The target is a bacterial NAD-binding protein.

Target sequence: MLGSLIPSSRFLVNKVLSEVDWGRARVFLEYGPGVGTFTTEILRRMRSDAVLIVLETNADFVRYLRGKIHDDRLHVVHGSAAEADSALERLNLTHADYVISGIPYTTIPPEIRELILRKTHSVLHPNGAFLVYQFTRTVLPYLEQVFGRVRQDFEPLNVMPARLFFCRHHNDRIPMERNGQRTTGSARSTSLQSLAPDWTGTARPPRSRG

Starting minibinder: MLELAQRLFRELFYDDPGPEEIARRVERFAEEGGDPELVRKLREILRRYSGPEAIDEVFQALYAYIQEKENQ

Folding the sequences together gives this model.
């Protein structure tokens, strides 16, 4: 099954977006917005001087979003989430405060998945967060490989609950004290580089150790 | 049929089982009167995919089914 969306309920959207510091956040990325359920709510809540960049590989959703939503703060990019750094650069930006994603990480090719996650880590502001929603925990080992400790939650108030994963730089502000601790951050958000294979490929088994 | 699919979704979500246990639960779902078209799709997924992909494809199919039935 190619290109299945993870649709969003109002309860899921509210739960995920409660993690955002709306008074401070200026730069948002969204991966795979689909019909724009998160997109419209982010635009409603974000500051007037903020920007939202959405990365979408499906041309039909790109056309739909561009036709549906008319907000000068919204930038719809027909491209892969692996191009997040290039998308930011076109707006003279180097980081995102928040990245929101529900794309089906376990069904995209492992090398593309890893590239997306590494690029996300590199563009995420040190005090920012990558907010992931999925039906399962299958993404967790891949997130942990890149971000270290990942805070988990779930949204149970619907017939079909969802899992939430909140990824931050567990940065070097708190020195590592013990072997095996979950707070290790290899925080190296350094450069923008564009290596942009298409992420719409078929599902593959994961390669990385969890 | 909708209630059974919703129950299967929630059970799989909270128990988080591996693909072999999911397959057993799909067969139980069929025995309990689960929608034959959904059962066929879930069985096909479990034959075609393995590991994490199978799990995620099962949830996608359950979600699509439940959404379709709720919109009728």
């Amino acid at each position: 099954m190619l290109g299945s969306l993870i649709p969003s309920s109002r309860f899921l959207v509210n739960k995920v977006l409660s993690e955002v510091d709306w008074g401070r956040a200026r730069v948002f990325l969204e991966y795979g917005p689909g019909v724009g359920t998160f997109t419209t709510e982010i635009l409603r809540r974000m500051r007037s001087d903020a920007v939202l960049i959405v990365l979408e590989t499906n041309a039909d959703f790109v056309r739909y979003l561009r036709g549906k939503i008319h907000d000068d703060r919204l930038h719809v990019v027909h491209g892969s989430a692996a191009e997040a750094d290039s998308a930011l650069e076109r707006l003279n930006l180097t980081h995102a405060d928040y990245v929101i994603s529900g794309i089906p990480y376990t069904t995209i090719p492992p090398e593309i998945r890893e590239l997306i996650l590494r690029k996300t880590h590199s563009v995420l502001h040190p005090n920012g967060a990558f907010l992931v929603y999925q039906f399962t925990r299958t993404v967790l080992p891949y997130l942990e490989q890149v971000f270290g400790r990942v805070r988990q939650d779930f949204e149970p108030l619907n017939v079909m609950p969802a899992r939430l994963f909140f990824c931050r730089h567990h940065n070097d502000r708190i020195p590592m004290e013990r072997n095996g601790q979950r707070t290790t951050g290899s925080a190296r958000s350094t450069s923008l580089q564009s290596l942009a294979p298409d992420w719409t490929g078929t599902a593959r088994p994961p390669r990385s150790r969890g | 049929m909708l209630e059974l699919a919703q129950r299967l979704f929630r059970e799989l979500f909270y128990d988080d089982p591996g693909p072999e246990e999911i397959a057993r639960r799909v067969e139980r779902f069929a025995e309990e009167g689960g929608d034959p078209e959904l059962v066929r799709k879930l069985r096909e997924i479990l034959r075609r995919y393995s590991g994490p992909e199978a799990i995620d494809e099962v949830f996608q199919a359950l979600y699509a089914y439940i959404q379709e039935k709720e919109n009728q």

Every structure and every effect on binding described here is a computed prediction, not a measurement.

The first variant changes binder phenylalanine 13 to tyrosine and isoleucine 66 to leucine. In the starting design, which serves as parent, Phe13 of helix 1 lies among target Phe135, Phe154, Pro161, Ala162 and Arg163, while Ile66 of helix 4 rests on target Met160. Predicted binding is weaker than for the parent. The variant cannot be placed reliably and is set aside. The added hydroxyl may suit the largely nonpolar pocket poorly, though either substitution could be responsible.

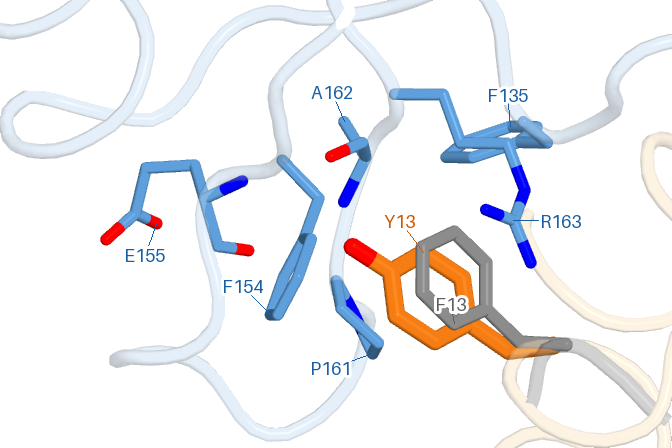
Phenylalanine 13 (gray) to tyrosine (orange), overlaid on the parent's pose, with target residues including Phe135, Pro161 and Arg163 in blue. Here and below, any dashes link polar atoms that lie close in one sampled model; a bond that most other predictions lack is treated as absent in the text.

Glutamate 57 to leucine alters a helix 4 residue that only grazes target Thr107. The substitution is expected to tighten binding. Leu57 settles against Thr107, the binder shifts, and its Ala64 meets target Trp199. Leucine probably makes a better partner for the threonine's methyl group than a carboxylate does. This variant becomes the parent.

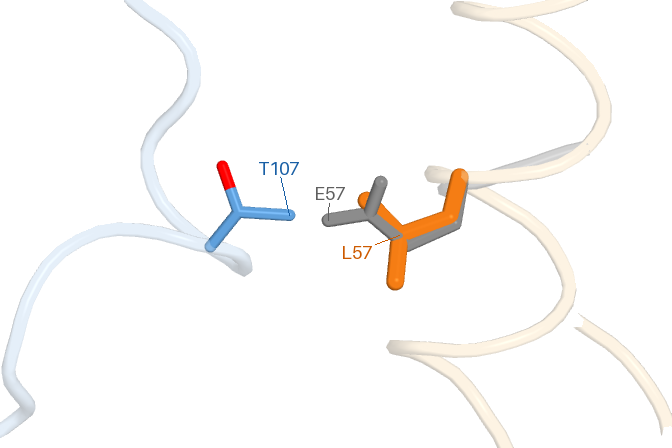
Glutamate 57 to leucine beside target Thr107, with the earlier binder overlaid on the new pose.

Arginine 10 to phenylalanine is paired with aspartate 16 to arginine. Binder Arg10, in helix 1, brushes target Val159 and Pro161, and Asp16, in the following loop, forms a salt bridge with target Arg137. Predicted affinity is severely compromised, and no dependable pose emerges. Turning a charge pair into neighboring positive charges is a plausible cause, although its effect is not separated from that of the new ring.

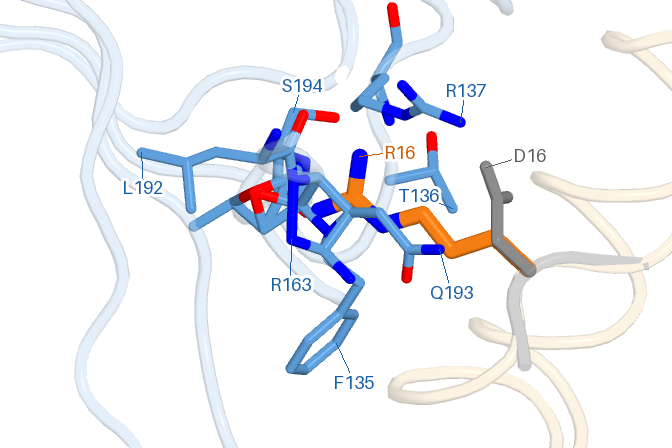
Aspartate 16 to arginine, overlaid on the parent's pose near target Thr136, Arg137 and Arg163.

In helix 4, glutamine 60 to tyrosine accompanies glutamine 67 to glutamate. Gln60 just reaches target Pro104, Thr107 and Pro197, and Gln67 has no lasting partner. Modelled binding is stronger than for the parent. Tyr60 lies against target Pro104 and Phe135, Glu67 skims target Met160, and binder Arg10 now meets target Asn158 and hydrogen-bonds to its backbone. An aromatic face would suit the proline and phenylalanine rings, but neither substitution is tested alone. Both are carried forward.

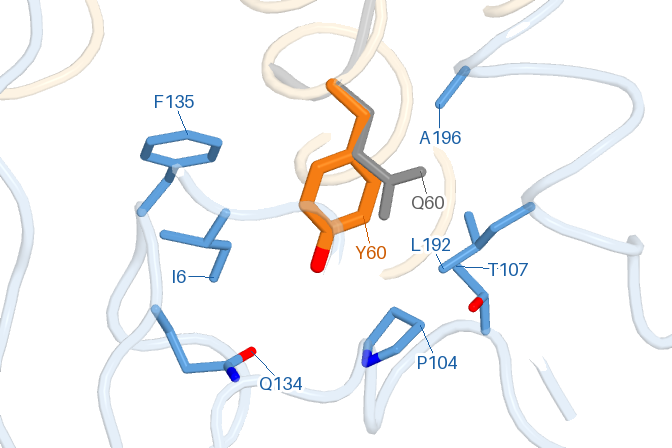
Glutamine 60 to tyrosine near target Pro104, Thr107 and Phe135, with the earlier binder overlaid on the new pose.

The next variant takes phenylalanine 9 to isoleucine and arginine 10 to leucine, both in helix 1. Phe9 nestles among target Phe135, Met160 and Pro161, while Arg10 hydrogen-bonds to the target backbone at Leu157 and Asn158. The pair is predicted to weaken binding greatly, and the binder's placement becomes uncertain. Leucine cannot donate those hydrogen bonds, and a short, branched isoleucine probably fills the ring's space poorly.

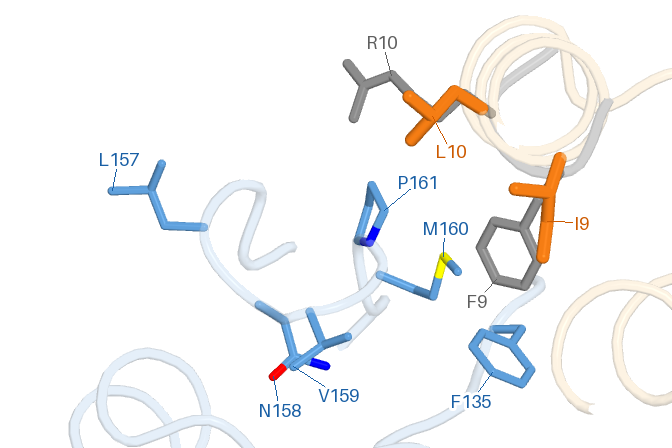
Phenylalanine 9 to isoleucine and arginine 10 to leucine, with target Phe135 and Leu157 through Pro161.

Glutamate 53 to alanine trims a helix 4 side chain that leans on target Thr107. Computed affinity is essentially unaltered, and the parent stays. Ala53 makes only glancing contact with target Thr106 and Thr107, and binder Arg10 loses its packing against target Asn158. The glutamate apparently contributes little on balance.

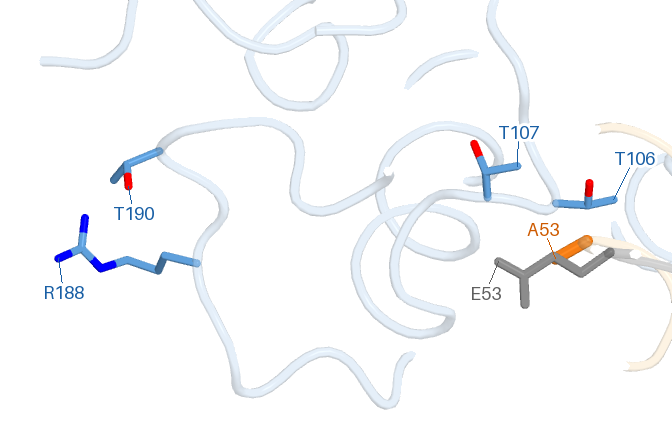
Glutamate 53 to alanine, with target Thr106, Thr107, Arg188 and Thr190.

Tyrosine 49 to valine changes a binder loop residue with no persistent target contact. Predicted binding falls far below the parent's. Valine likewise stays off the target, while binder Asp56 gains packing against target Thr136 and binder Glu68 loses it against target Trp199. These small changes do not explain so large a loss; the tyrosine may support the binder's own fold.

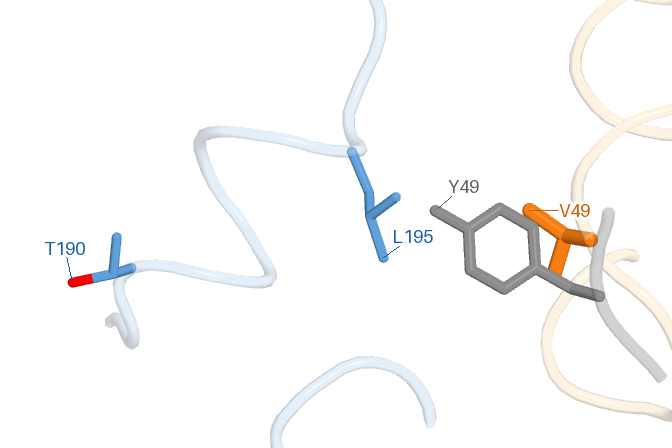
Tyrosine 49 to valine, with target Thr190 and Leu195.

Arginine 10 to phenylalanine returns, now with aspartate 35 to tyrosine. Binder Arg10 engages the target loop from Leu157 to Val159, whereas Asp35 sits in a binder loop without a regular target partner. Together the substitutions are expected to make binding much weaker. The model finds no trustworthy arrangement for the complex. The ring's inability to hydrogen-bond to backbone carbonyls may matter, but an indirect effect from position 35 cannot be excluded.

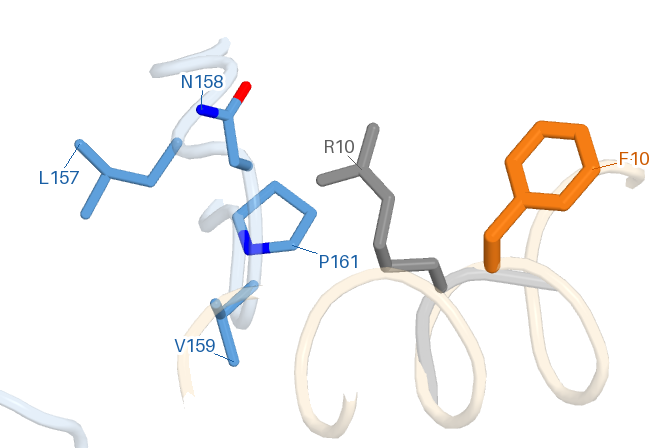
Arginine 10 to phenylalanine, overlaid on the parent's pose beside target Leu157, Asn158, Val159 and Pro161.

Arginine 10 to alanine is combined with alanine 64 to isoleucine. The arginine holds the same target loop, and Ala64, in helix 4, touches target Trp199. Predicted affinity is compromised. Neither new residue keeps a stable contact, the pose moves, and binder Glu37, Tyr65 and Glu68 lose interactions with Trp199. Alanine is probably too short to reach the loop, while isoleucine may be too bulky to lie beside the tryptophan.

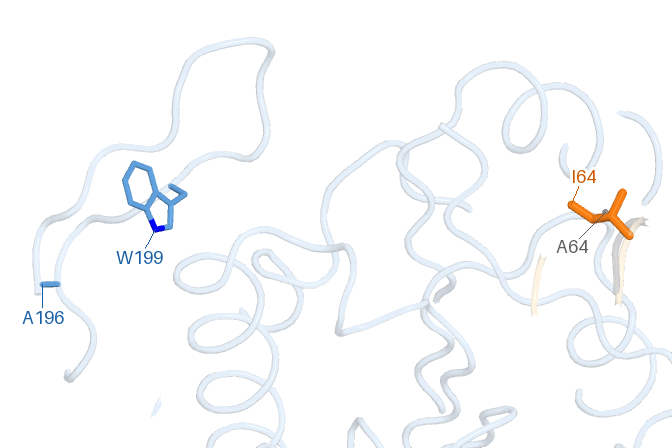
Alanine 64 to isoleucine, with target Ala196 and Trp199.

Another variant takes leucine 38 to tryptophan and glutamate 68 to isoleucine. Binder Leu38, in helix 3, lightly touches target Trp199, and Glu68, in helix 4, both rests against it and hydrogen-bonds to it. Computed binding strength is far lower than the parent's. Neither replacement holds on to the target, and binder Glu37 and Tyr65 also leave Trp199. The missing hydrogen bond, crowding within the binder by the new indole, or both may be responsible.

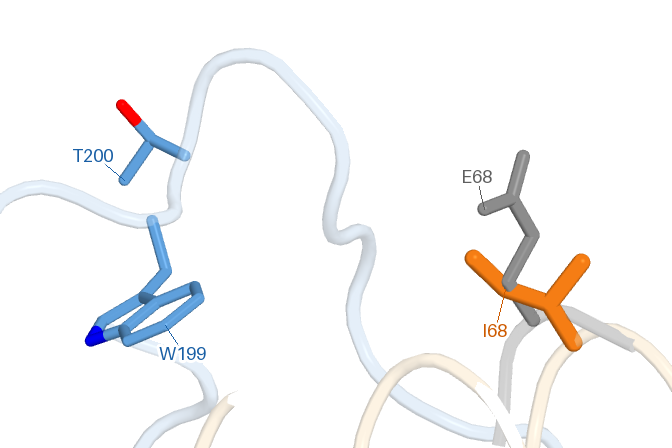
Glutamate 68 to isoleucine, with target Trp199 and Thr200.

Phenylalanine 59 to isoleucine and tyrosine 65 to arginine replace aromatic residues of helix 4. Phe59 covers target Phe135 and Thr136, and Tyr65 lies against target Trp199. The substitutions are predicted to loosen binding sharply, and they leave no reliable pose to inspect. Loss of broad ring surfaces is a reasonable explanation, though the share of each is unknown.

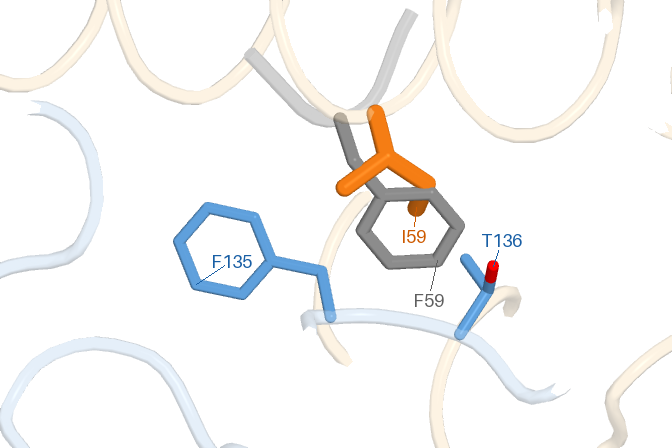
Phenylalanine 59 to isoleucine, with target Phe135 and Thr136.

Phenylalanine 9 to methionine comes with glutamate 53 to glutamine. The binder's ring contacts target Phe135, Met160 and Pro161, and its glutamate contacts target Thr107. Modelled affinity is heavily reduced. Gln53 keeps its partner, but Met9 misses Pro161, as does binder Tyr14. Since position 53 tolerates alanine, the likelier cause is position 9, where a flexible chain may be a poor substitute for a flat, rigid ring.

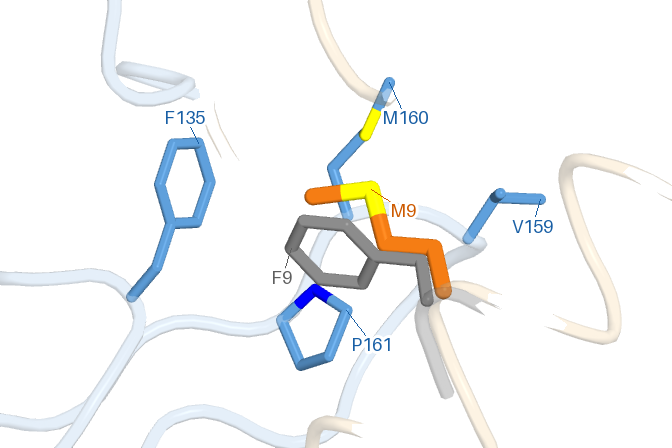
Phenylalanine 9 to methionine, with target Phe135, Val159, Met160 and Pro161.

Aspartate 56 to isoleucine changes the helix 4 residue that hydrogen-bonds to target Thr106, Thr136 and Thr138. Predicted binding is far weaker than for the parent, and the binder has no well-defined position. Here the loss belongs to a single substitution. A carboxylate can accept hydrogen bonds from the clustered hydroxyls, whereas isoleucine would presumably cover them and leave them unsatisfied.

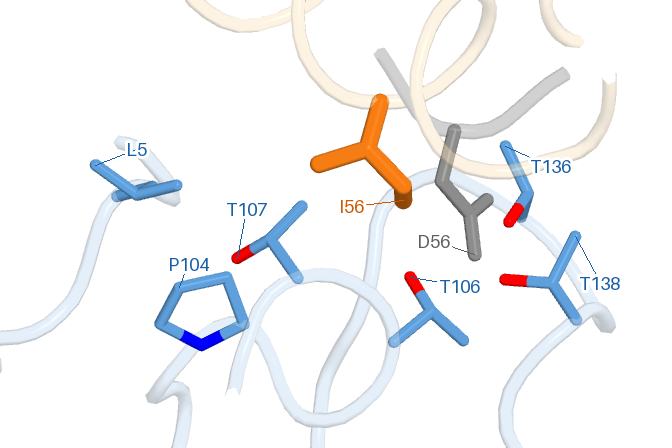
Aspartate 56 to isoleucine, with target residues including Thr106, Thr136 and Thr138.

Arginine 10 to leucine is next paired with glutamate 53 to glutamine. In the parent, Arg10 bonds to the backbone of target Leu157 and Asn158, and Glu53 meets target Thr107. The combination is expected to weaken binding. Gln53 stays on Thr107, while Leu10 rests on target Pro161. That nonpolar contact probably does not repay the lost hydrogen bonds. The steeper fall when Leu10 accompanies Ile9 also hints at the importance of binder Phe9.

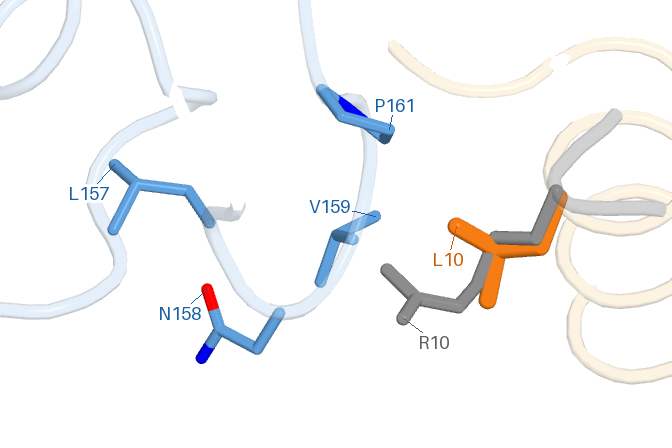
Arginine 10 to leucine, with target Leu157, Asn158, Val159 and Pro161.

Glutamate 53 to alanine now joins tyrosine 63 to alanine. Along helix 4, Glu53 touches target Thr107, and Tyr63 spans target Pro7, Phe135 and Met160. Predicted affinity is improved, and both substitutions enter the parent. Ala63 still reaches Pro7 and Phe135, while binder Tyr60 gains target Leu5 and binder Glu67 gains Pro7. Because Ala53 alone makes little difference, the benefit appears to come from position 63, where a methyl group may let the target's N-terminal segment approach the helix more closely.

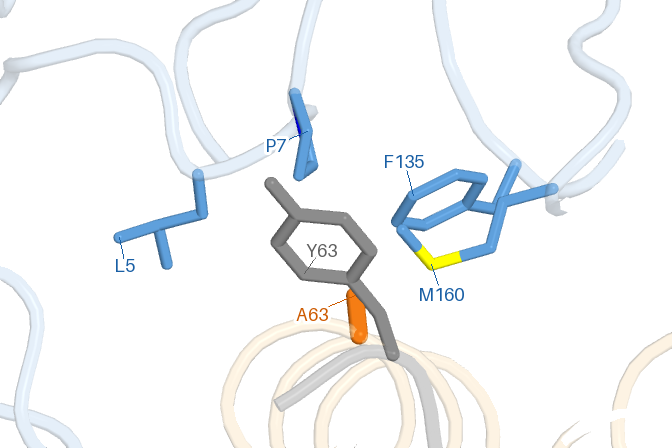
Tyrosine 63 to alanine, with target Leu5, Pro7, Phe135 and Met160.

Phenylalanine 13 to asparagine is made alongside alanine 64 to glutamate. Binder Phe13 sits among target Phe135, Pro161, Ala162 and Arg163, and Ala64 now only skirts target Trp199. Computed binding is much weaker than for the parent. In a shifted pose, Asn13 keeps the main-chain bond to Arg163 and adds hydrogen bonds to the backbone of Phe135 and Pro161, while Glu64 finds no steady partner. The polar bonds seem not to replace the ring's packing, though the new charge may also contribute.

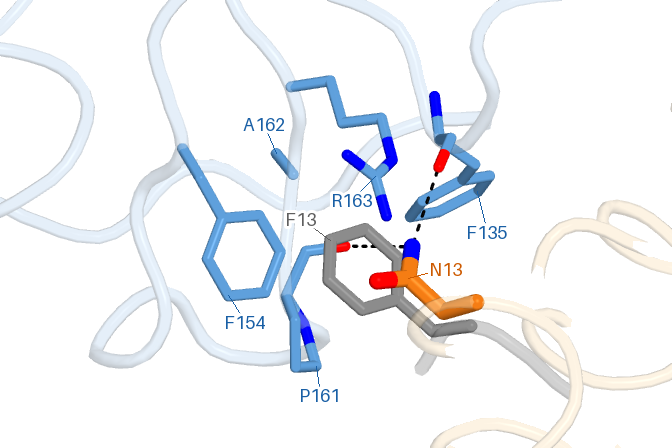
Phenylalanine 13 to asparagine, with target Phe135, Phe154, Pro161, Ala162 and Arg163.

Alanine 61 to tyrosine enlarges a helix 4 residue in marginal contact with target Trp199. The substitution is predicted to leave binding about the same, and it is not kept. The pose shifts, with Tyr61 against target Leu2 and binder Ile55 against target Thr138. Contact so near the end of the target chain may be too mobile to add much.

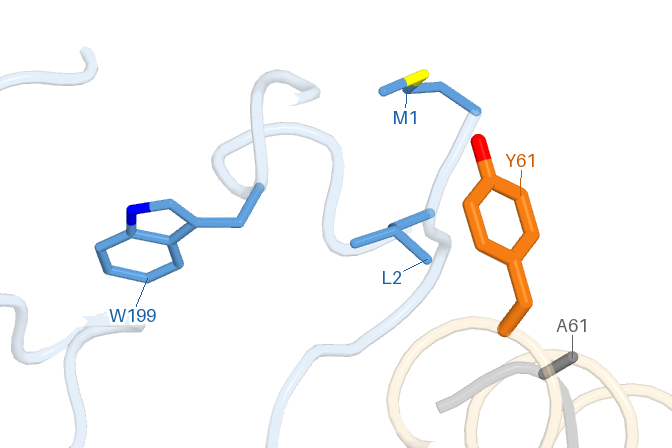
Alanine 61 to tyrosine, with target Met1, Leu2 and Trp199.

Phenylalanine 9 to leucine is coupled with alanine 63 to valine. Binder Phe9 contacts target Phe135, Met160 and Pro161, and binder Ala63 contacts target Pro7 and Phe135. Predicted affinity is greatly diminished. Val63 keeps its neighbors and adds Met160, but Leu9 scarcely reaches that methionine, and binder Gln6 and Tyr14 lose target Val159 and Pro161, respectively. The losses cluster on helix 1, suggesting that the ring helps seat it, although valine's effect is not isolated.

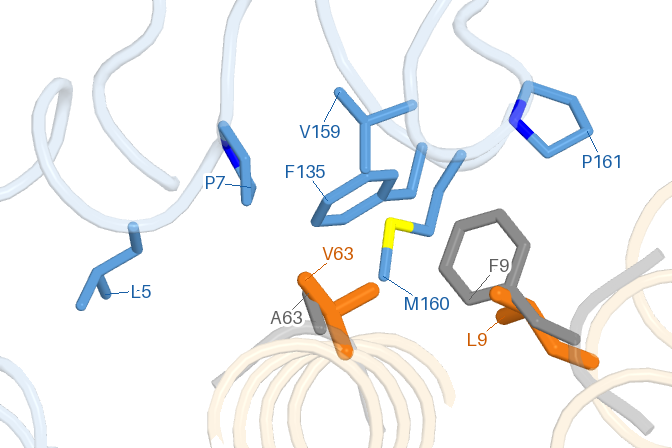
Phenylalanine 9 to leucine and alanine 63 to valine, with target residues including Pro7, Phe135, Met160 and Pro161.

The best design overall carries glutamate 53 to alanine, glutamate 57 to leucine, glutamine 60 to tyrosine, tyrosine 63 to alanine and glutamine 67 to glutamate. Its interface is modelled with confidence, and its predicted binding is far better than that of the starting design.

Final sequence: MLELAQRLFRELFYDDPGPEEIARRVERFAEEGGDPELVRKLREILRRYSGPAAIDLVFYALAAYIEEKENQ

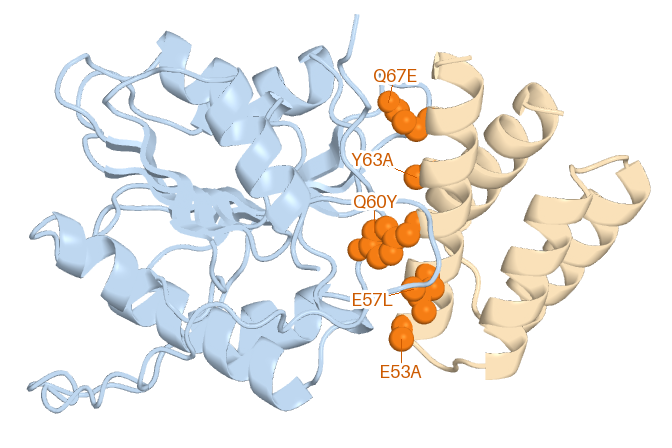
The whole final complex, with the target pale blue, the binder pale orange and the side chains that differ from the start as orange spheres.

Against this target, the predictions favor a binder whose helices 1 and 4 gather aromatic rings around target Phe135: phenylalanines at 9, 13 and 59, and tyrosine at 60. Every variant that replaces one of those phenylalanines fares worse, even with another hydrophobic residue, though each also carries a second substitution. Binder Gln6, Tyr14 and Ile66 extend the packing along the target loop from Val159 to Pro161.

The favored polar residues have specific partners. Binder Asp56 among the target's threonines is the clearest case, with less direct support for Asp16 opposite target Arg137 and Arg10 at the backbone of target Asn158. Elsewhere on helix 4, the predictions prefer leucine at 57 against target Thr107 and a small residue at 63, with Glu67 alongside it at target Pro7. Positions 53 and 61 tolerate the single substitutions tried.

The predictions argue against a hydrophobic residue in place of those polar anchors, a reversed charge at 16, and valine for Tyr49, even though that residue has no steady hold on the target. Variants that disturb the surroundings of target Trp199 also fare poorly, but the best design makes no firm contact there. Its modelled interface rests on aromatic packing around Phe135, flanked by well-matched hydrogen bonds.